# A nanobody against a TlpA family protein disulfide reductase

The target was a TlpA family protein disulfide reductase from Shewanella.

Target sequence: MSLAFSGNSLAAEAELTKAADFSLQDEAGNKLSLGDFKGKPLVLHFWATWCPYCKKLQPGLDKLRLANVATDLQMLAISFNEDEGAMPSQTLKERGIGINTVINGESAARAYGVQGTPTTVFINRSGEIVWQTKISDPNSPELARAVAFILQKE

Starting nanobody, numbered sequentially along the chain: EVQLVESGGGLVQPGGSLTLSCAASGFTSRPIYMAWYRQAPGKKRELVAGITFDGDITYMDSVKGRFTISRDNAKNSVYLQMNSLRAEDTAVYYCATRYQDDGLDYQVWGQGTLVTVSS

Backbone model:
Amino acid sequence: MSLAFSGNSLAAEAELTKAADFSLQDEAGNKLSLGDFKGKPLVLHFWATWCPYCKKLQPGLDKLRLANVATDLQMLAISFNEDEGAMPSQTLKERGIGINTVINGESAARAYGVQGTPTTVFINRSGEIVWQTKISDPNSPELARAVAFILQKE
Amino acid sequence: EVQLVESGGGLVQPGGSLTLSCAASGFTSRPIYMAWYRQAPGKKRELVAGITFDGDITYMDSVKGRFTISRDNAKNSVYLQMNSLRAEDTAVYYCATRYQDDGLDYQVWGQGTLVTVSS
């Protein structure tokens, strides 16, 4: 009962794993770490520019971001496993996606057990992973439910 | 097991053309991304061109307008048409593919095919 189930709801009774720390940079060299999001609900999007399922998902995540601009919801993309010379921030801009991305995220991917793209991680205000999913359907209602869940105040 | 076999390399004069082909076999799931890389003597391997299964294409700047990547999903093959070849295009060209199996990402490389552009 500690794992996410194939049903249509999040696992509520499992002991939650603390989100692993990371310290990564965007393409401009600005540093971001997990601690910069302390106390805030956080969605991590692990992706790569070559990943067409990531491209499919991104408008759905961006729609959820835009629907929640009046909240303290945070979203951060973490690009990893890129070819040399990849431009993840420019790629998101060209796709019209307003989610900020850090690069060279291999260590974060390892720490979160991410082995494939896309992987989306939902982190509550206590820094605990509520759900981690490989869903690529941008319209999946489970994404919206997970956002609503981590927005809850405790 | 997935295997990639490149062909079409050779010696060509500057300004000439070559077509590289890569045939992929052994897939149990569809390749999501197929690409050509190259490595010149003393240099790092670099992406030349890539194409997703749904047709998104990326080129390195120095080959835009001269090279064209295409794929045939029915044959699991990818092609690189190289026109207006220059000496700096001399390299071993590698086919690579990325595919997913049970939500995991994999990458496979071919053995390479030599392209020499020389007078």
């Amino acid at each position: 009962m500690s794992l996410a189930f194939s049903g249509n709801s999040l696992a509520a009774e499992a002991e939650l794993t603390k989100a692993a720390d990371f310290s990564l940079q965007d393409e401009a060299g600005n540093k971001l770490s997990l601690g910069d999001f302390k106390g805030k609900p956080l969605v991590l999007h692990f992706w790569a520019t070559w990943c067409p399922y990531c491209k499919k998902l991104q408008p759905g995540l961006d729609k959820l971001r835009l629907a929640n601009v009046a909240t303290d919801l945070q979203m951060l993309a973490i690009s990893f496993n890129e070819d040399e010379g990849a431009m993840p921030s420019q790629t998101l801009k060209e796709r019209g996606i307003g989610i900020n991305t850090v690069i060279n995220g291999e260590s974060a991917a390892r720490a979160y057990g991410v082995q494939g793209t896309p992987t989306t991680v939902f982190i509550n205000r206590s820094g605990e992973i509520v759900w981690q999913t490989k869903i690529s359907d941008p319209n999946s209602p489970e994404l919206a439910r997970a956002v609503a869940f981590i927005l809850q105040k405790e | 097991e997935v295997q990639l076999v490149e062909s079409g390399g050779g010696l060509v004069q500057p300004g000439g053309s070559l077509t590289l082909s890569c045939a992929a076999s052994g897939f149990t799931s569809r390749p999501i991304y197929m690409a050509w890389y190259r490595q010149a003597p003393g240099k790092k391997r670099e992406l030349v061109a890539g194409i997703t299964f749904d047709g998104d294409i990326t080129y390195m700047d120095s080959v835009k307008g001269r090279f064209t990547i295409s794929r045939d999903n029915a044959k699991n093959s990818v092609y690189l048409q190289m026109n207006s070849l220059r000496a700096e295009d001399t390299a071993v060209y590698y086919c690579a593919t990325r595919y997913q199996d049970d939500g995991l990402d994999y990458q496979v490389w071919g053995q390479g095919t030599l392209v020499t552009v020389s007078s």

All structures and binding effects here were predicted by computation, not measured at the bench.

## The target's Trp50 and Asp83

In round one, the prediction for R98K with D101R came out strongly unfavorable for binding. In the parent, the best design so far, CDR3's Arg98 lay against the target's Trp50 and formed a salt bridge with its Asp83, while the binder's Asp101 had no lasting contact. The variant could not be placed reliably on the target, so the cause remained open.

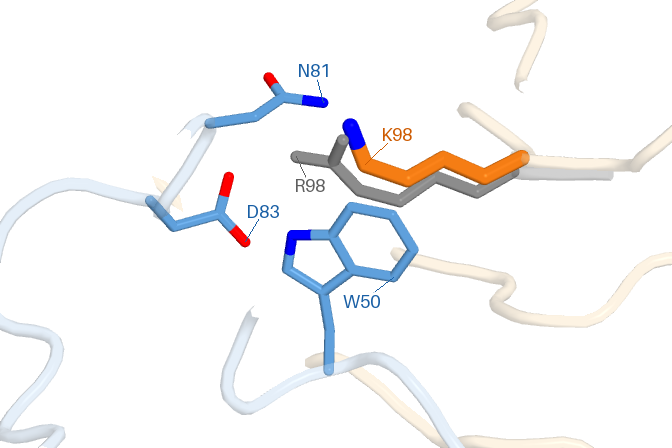
R98K beside the target's Trp50, Asn81 and Asp83, with the old side chain gray, the new one orange and target residues blue. Each close-up shows one of several predicted models, with close polar atoms joined by dashes; the description keeps to bonds found in a majority of the models.

Round two built Y33R and R98K into the same parent, giving a predicted binder neither stronger nor weaker. Both positions still touched the target's Trp50, though the binder's Asp105 no longer did. The salt bridge to the target's Asp83 passed from position 98 to the new Arg33 in CDR1, which suggested that one arginine could cover for the other. The parent stayed.

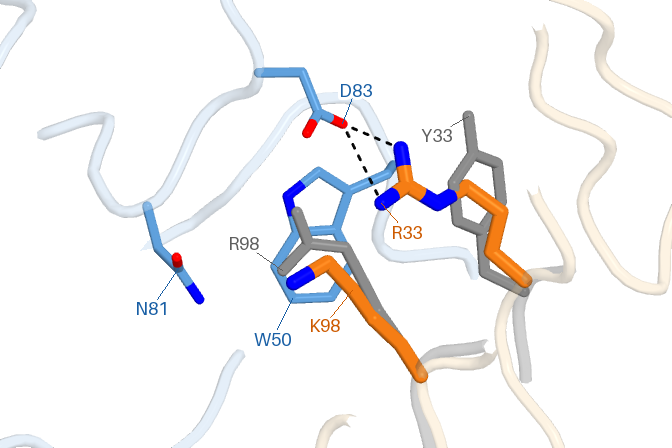
R98K and Y33R near the target's Trp50, Asn81 and Asp83.

## Across the binder's three CDR loops

D54L with D56E, in round three, was computed to be highly unfavorable. In CDR2, Asp54 had only grazed the target's Pro52, while Asp56 paired with its Lys55. No dependable complex emerged. Glutamate kept the charge, so its extra length or the loss of the neighbouring acid may have mattered.

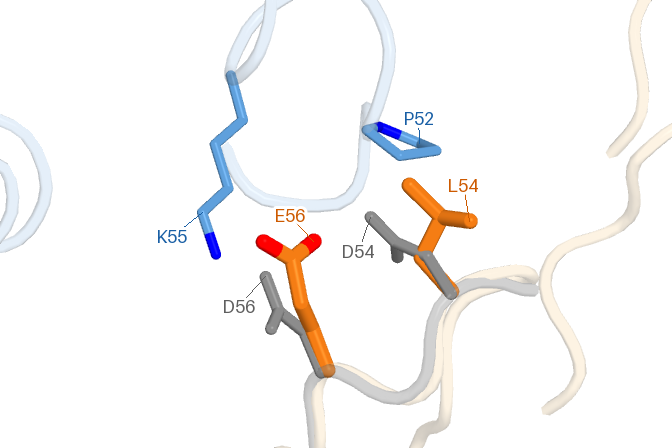
D56E and D54L laid onto the parent's pose, with the target's Pro52 and Lys55.

Round four's Y33D with G103Q appeared to impair predicted binding severely. The binder's Tyr33 had rested on the target's Trp50, and Gly103 had brushed the target's Gly116 and Lys134. The variant found no settled position. Losing an aromatic ring or a flexible glycine could each have been responsible.

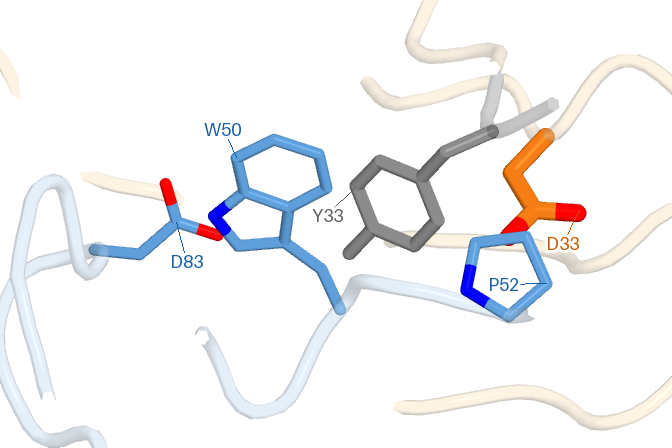
Y33D with the target's Trp50, Pro52 and Asp83.

In round five, the computed effect of D105P was sharply unfavorable. The binder's Asp105 had sat against the target's Trp50 and Gly116, hydrogen-bonded to its Thr117, and bonded backbone to backbone with its Gln115. Proline lacks both a carboxylate and a backbone NH, which plausibly explained why no convincing complex remained.

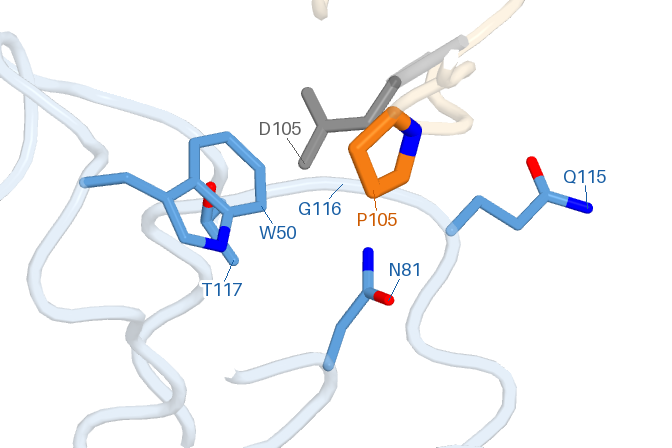
D105P among the target's Trp50, Gln115, Gly116 and Thr117.

Round six made Y33R with Q100L from the parent and produced a far weaker predicted binder, with no reliable placement. The binder's Gln100 had touched the target's Tyr53 and hydrogen-bonded to its Thr117 backbone, a bond leucine's side chain could not make. Arg33 had been tolerated earlier, but alongside Lys98, so either substitution could have been at fault.

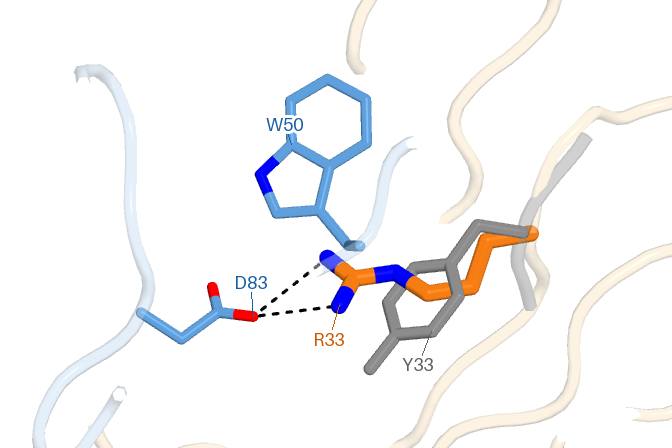
Y33R beside the target's Trp50 and Asp83.

I32F with R98Y, in round seven, was modelled as very unfavorable. The binder's Ile32 had nestled against the target's Trp50 and Pro52, with Arg98 on that same tryptophan. The new arrangement was unresolved, but the added rings may have crowded this patch, and tyrosine had no charge to offer the target's Asp83.

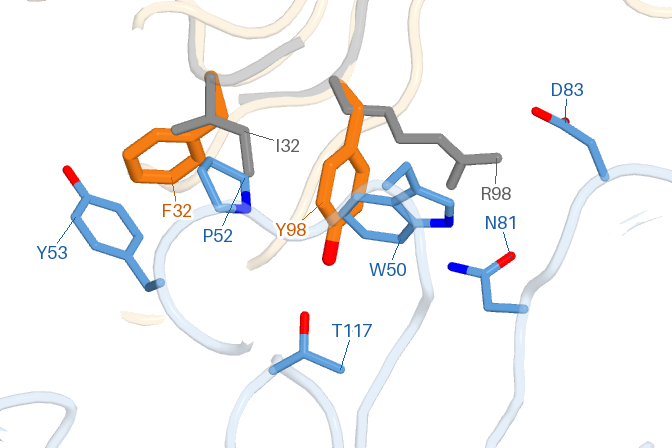
R98Y and I32F laid onto the parent's pose, with the target's Trp50, Pro52, Tyr53 and Asp83.

## The target's helix and its Gln115 loop

Round eight's I32L with T52D appeared to improve predicted binding. Leu32 kept the target's Pro52 and exchanged its Trp50 for its Tyr53, which the binder's Gln100 stopped touching. Where the binder's Thr52 had only skimmed Trp50, Asp52 met the target's Pro52 and formed a salt bridge with its Lys55. The pair seemed to suit a helix offering both nonpolar rings and a positive charge, though neither substitution could be credited alone. Both were carried forward.

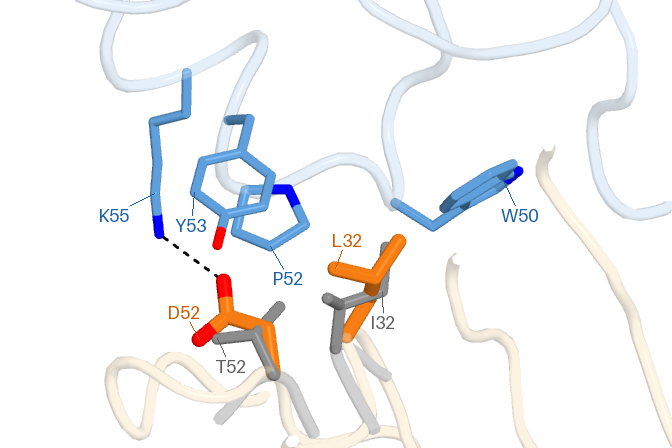
I32L and T52D with the target's Trp50, Pro52, Tyr53 and Lys55.

In round nine, the prediction for L104R came out favorable. The binder's Leu104 had simply leaned on the target's Gln115, whereas arginine kept that contact and added a hydrogen bond. A long side chain with a polar tip probably matched the glutamine amide better. This variant became the parent.

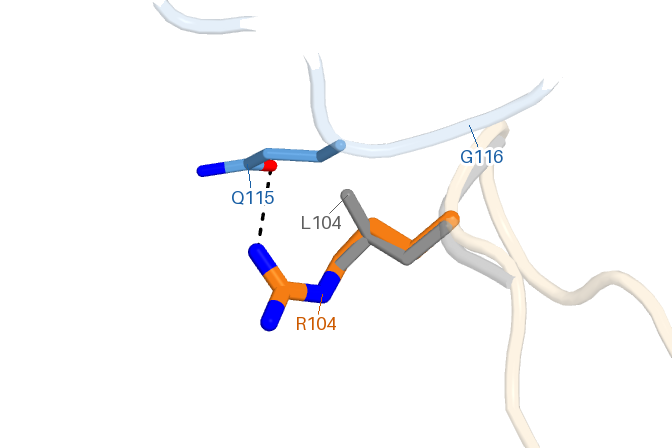
L104R beside the target's Gln115 and Gly116.

Round ten added D56Y and D105H to that parent, and the result was expected to bind far more weakly. It had no trustworthy pose. The substitutions removed the acids that had engaged the target's Lys55 and Thr117, and either loss might have been enough.

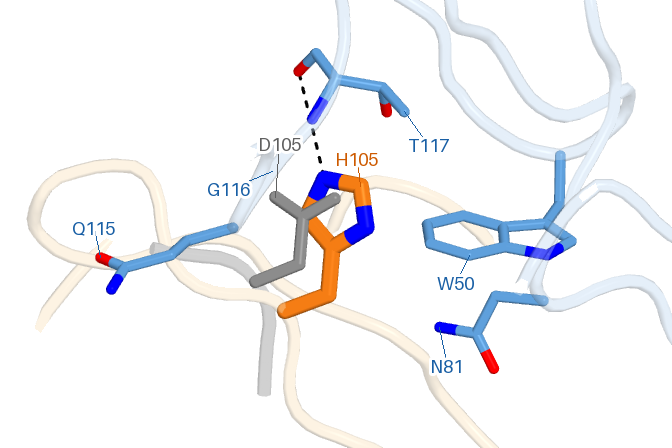
D105H among the target's Trp50, Gln115, Gly116 and Thr117.

## CDR2 and the target's Pro52, Tyr53 and Lys55

F53S, in round eleven, was unfavorable for predicted binding. The binder's Phe53 had covered the target's Pro52 and Tyr53. Serine hardly reached the proline, and the binder's Asp52 lost its contact there too. A small polar group apparently could not replace the ring's nonpolar surface.

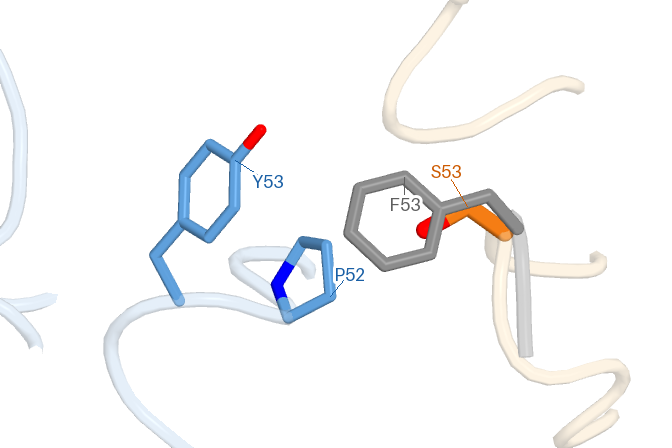
F53S with the target's Pro52 and Tyr53.

Round twelve's F53Y appeared to impair modelled binding greatly. The new ring kept the target's Pro52 but lost its Tyr53. The binder's Leu32 gave up both residues to its neighbour Pro31, Asp52 left the target's proline, and Arg98 gained a hydrogen bond to the backbone of the target's Asn81. One added hydroxyl seemed to have shifted the interface, at a greater cost than removing the ring.

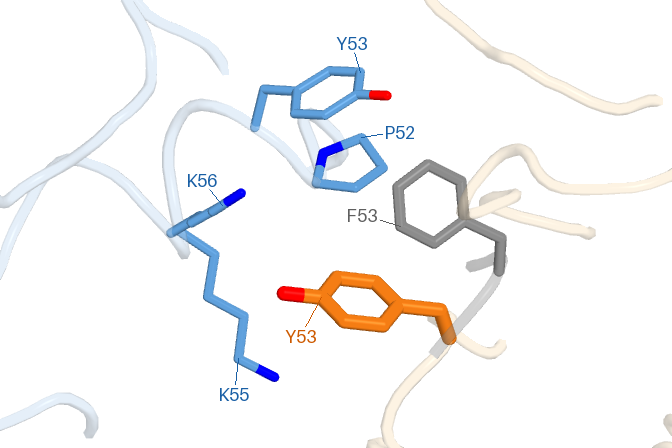
F53Y with the target's Pro52, Tyr53, Lys55 and Lys56.

In round thirteen, the computed effect of D54W with R104H was heavily unfavorable. In this parent, Asp54 formed a salt bridge with the target's Lys55, and Arg104 hydrogen-bonded to the target's Gln115. No clear binding mode survived, perhaps because tryptophan replaced charge with bulk, or because histidine lacked arginine's reach.

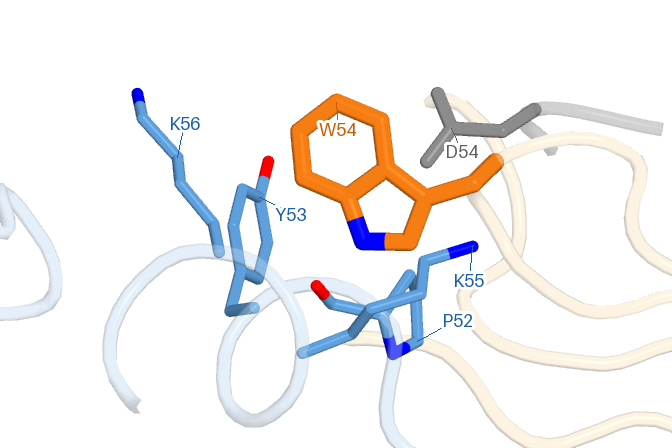
D54W laid onto the parent's pose, with the target's Pro52, Tyr53, Lys55 and Lys56.

## CDR3 and the neighbouring CDR2

Round fourteen built R98L and D105N into the parent, yielding a much weaker predicted binder that could not be positioned with confidence. Leucine could not continue Arg98's salt bridge to the target's Asp83. Asparagine kept Asp105's shape without its charge, but its own effect could not be separated out.

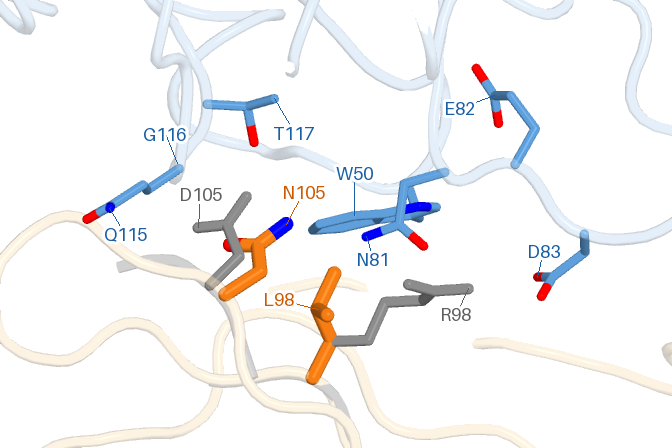
D105N and R98L laid onto the parent's pose, with the target's Trp50, Asp83, Gln115 and Thr117.

R104G with D105I, in round fifteen, was predicted to be deeply unfavorable. The original side chains had hydrogen-bonded to the target's Gln115 and Thr117. Neither replacement offered a polar side chain, a likely reason that no stable placement emerged.

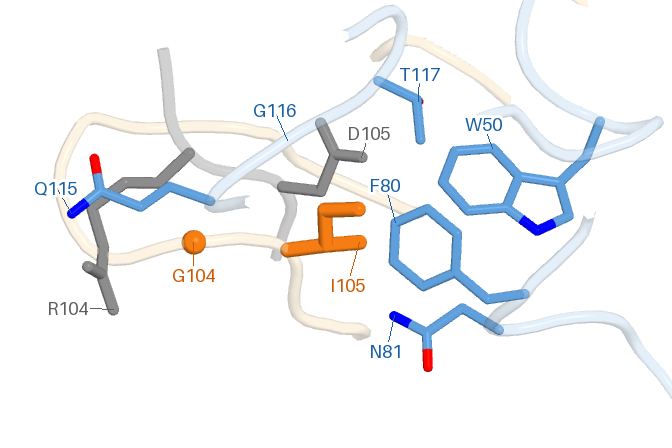
D105I and R104G with the target's Trp50, Gln115, Gly116 and Thr117.

Round sixteen's F53I with R104G appeared to weaken computed binding drastically. Isoleucine held the target's Pro52 but missed its Tyr53, and glycine only brushed its Gln115 and Gly116. A new hydrogen bond from the binder's Arg98 to the target's Asn81 evidently did not make up for these losses.

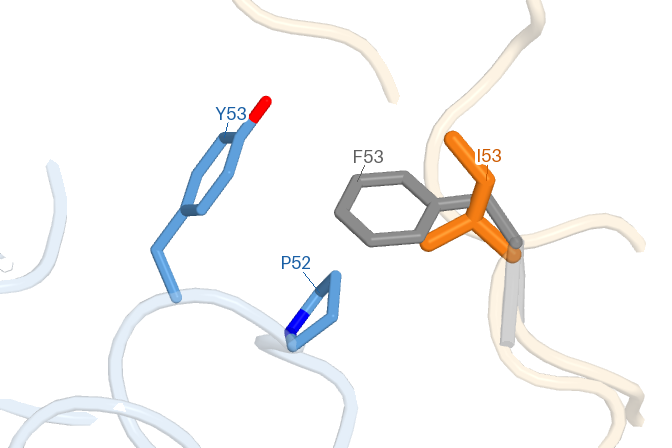
F53I beside the target's Pro52 and Tyr53.

In round seventeen, the prediction for F53L with D105Y was strongly unfavorable, and the complex was too uncertain to read. Tyrosine may have been too large for Asp105's place between the target's Trp50 and Thr117, while leucine may have covered the helix less well than Phe53 had.

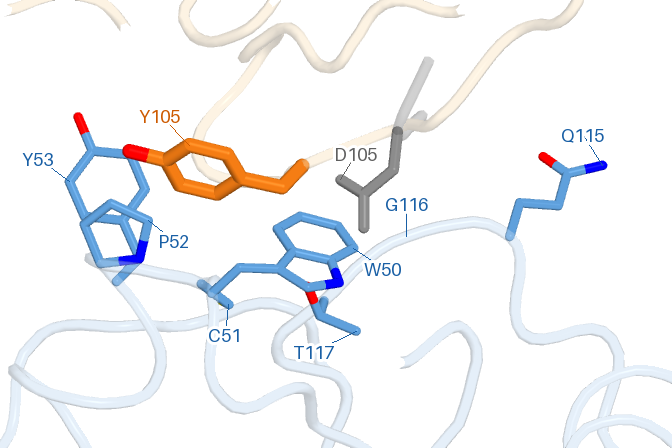
D105Y with the target's Trp50, Pro52, Tyr53, Gln115 and Thr117.

Round eighteen made R98Y alone from the parent and gave a far weaker predicted binder, without a credible pose. Round seven had left this substitution's role unclear, but here it did harm by itself. A ring apparently could not stand in for an arginine that both lay on the target's Trp50 and paired with its Asp83.

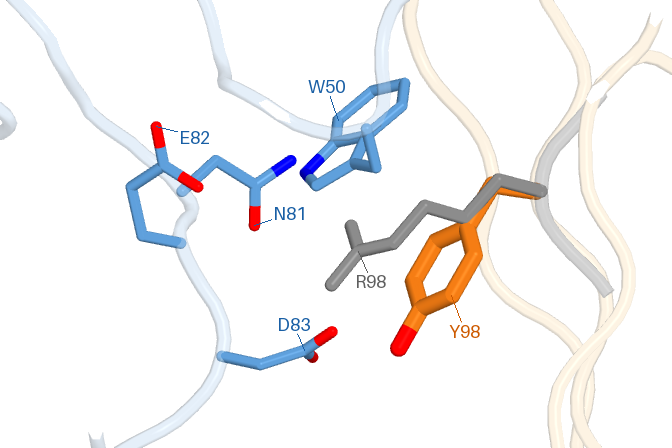
R98Y laid onto the parent's pose, with the target's Trp50, Asn81, Glu82 and Asp83.

## The whole interface

The best design came from round nine and carried I32L, T52D and L104R. It was predicted to bind far better than the starting nanobody, with a confidently modelled interface.

Final sequence: EVQLVESGGGLVQPGGSLTLSCAASGFTSRPLYMAWYRQAPGKKRELVAGIDFDGDITYMDSVKGRFTISRDNAKNSVYLQMNSLRAEDTAVYYCATRYQDDGRDYQVWGQGTLVTVSS

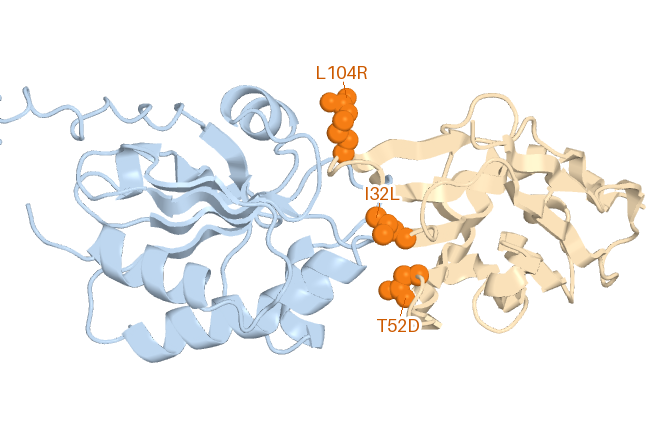
The whole final complex, with the target pale blue, the binder pale orange and side chains that differ from the start as orange spheres.

So what did this target want? At its helix, the predictions favored nonpolar cover for Pro52 and Tyr53, supplied by the binder's Leu32 and Phe53, and aspartates at binder positions 52, 54 and 56 around the target's Lys55.

At the target's Trp50 and Asp83, they favored an arginine that could touch the ring and pair with the acid. The binder's Arg98 did both, with Tyr33 also on the tryptophan and framework residues Tyr37 and Leu47 on the aspartate. Along the target's loop from Gln115 to Thr117, they favored hydrogen-bonding partners: the binder's Gln100, Arg104 and Asp105.

The clearest things to avoid in the binder were serine or tyrosine at 53, tyrosine at 98 and proline at 105. Every variant that replaced Asp54, Asp56 or Asp105 was predicted to bind far more weakly, although most carried a second substitution that may have shared the blame.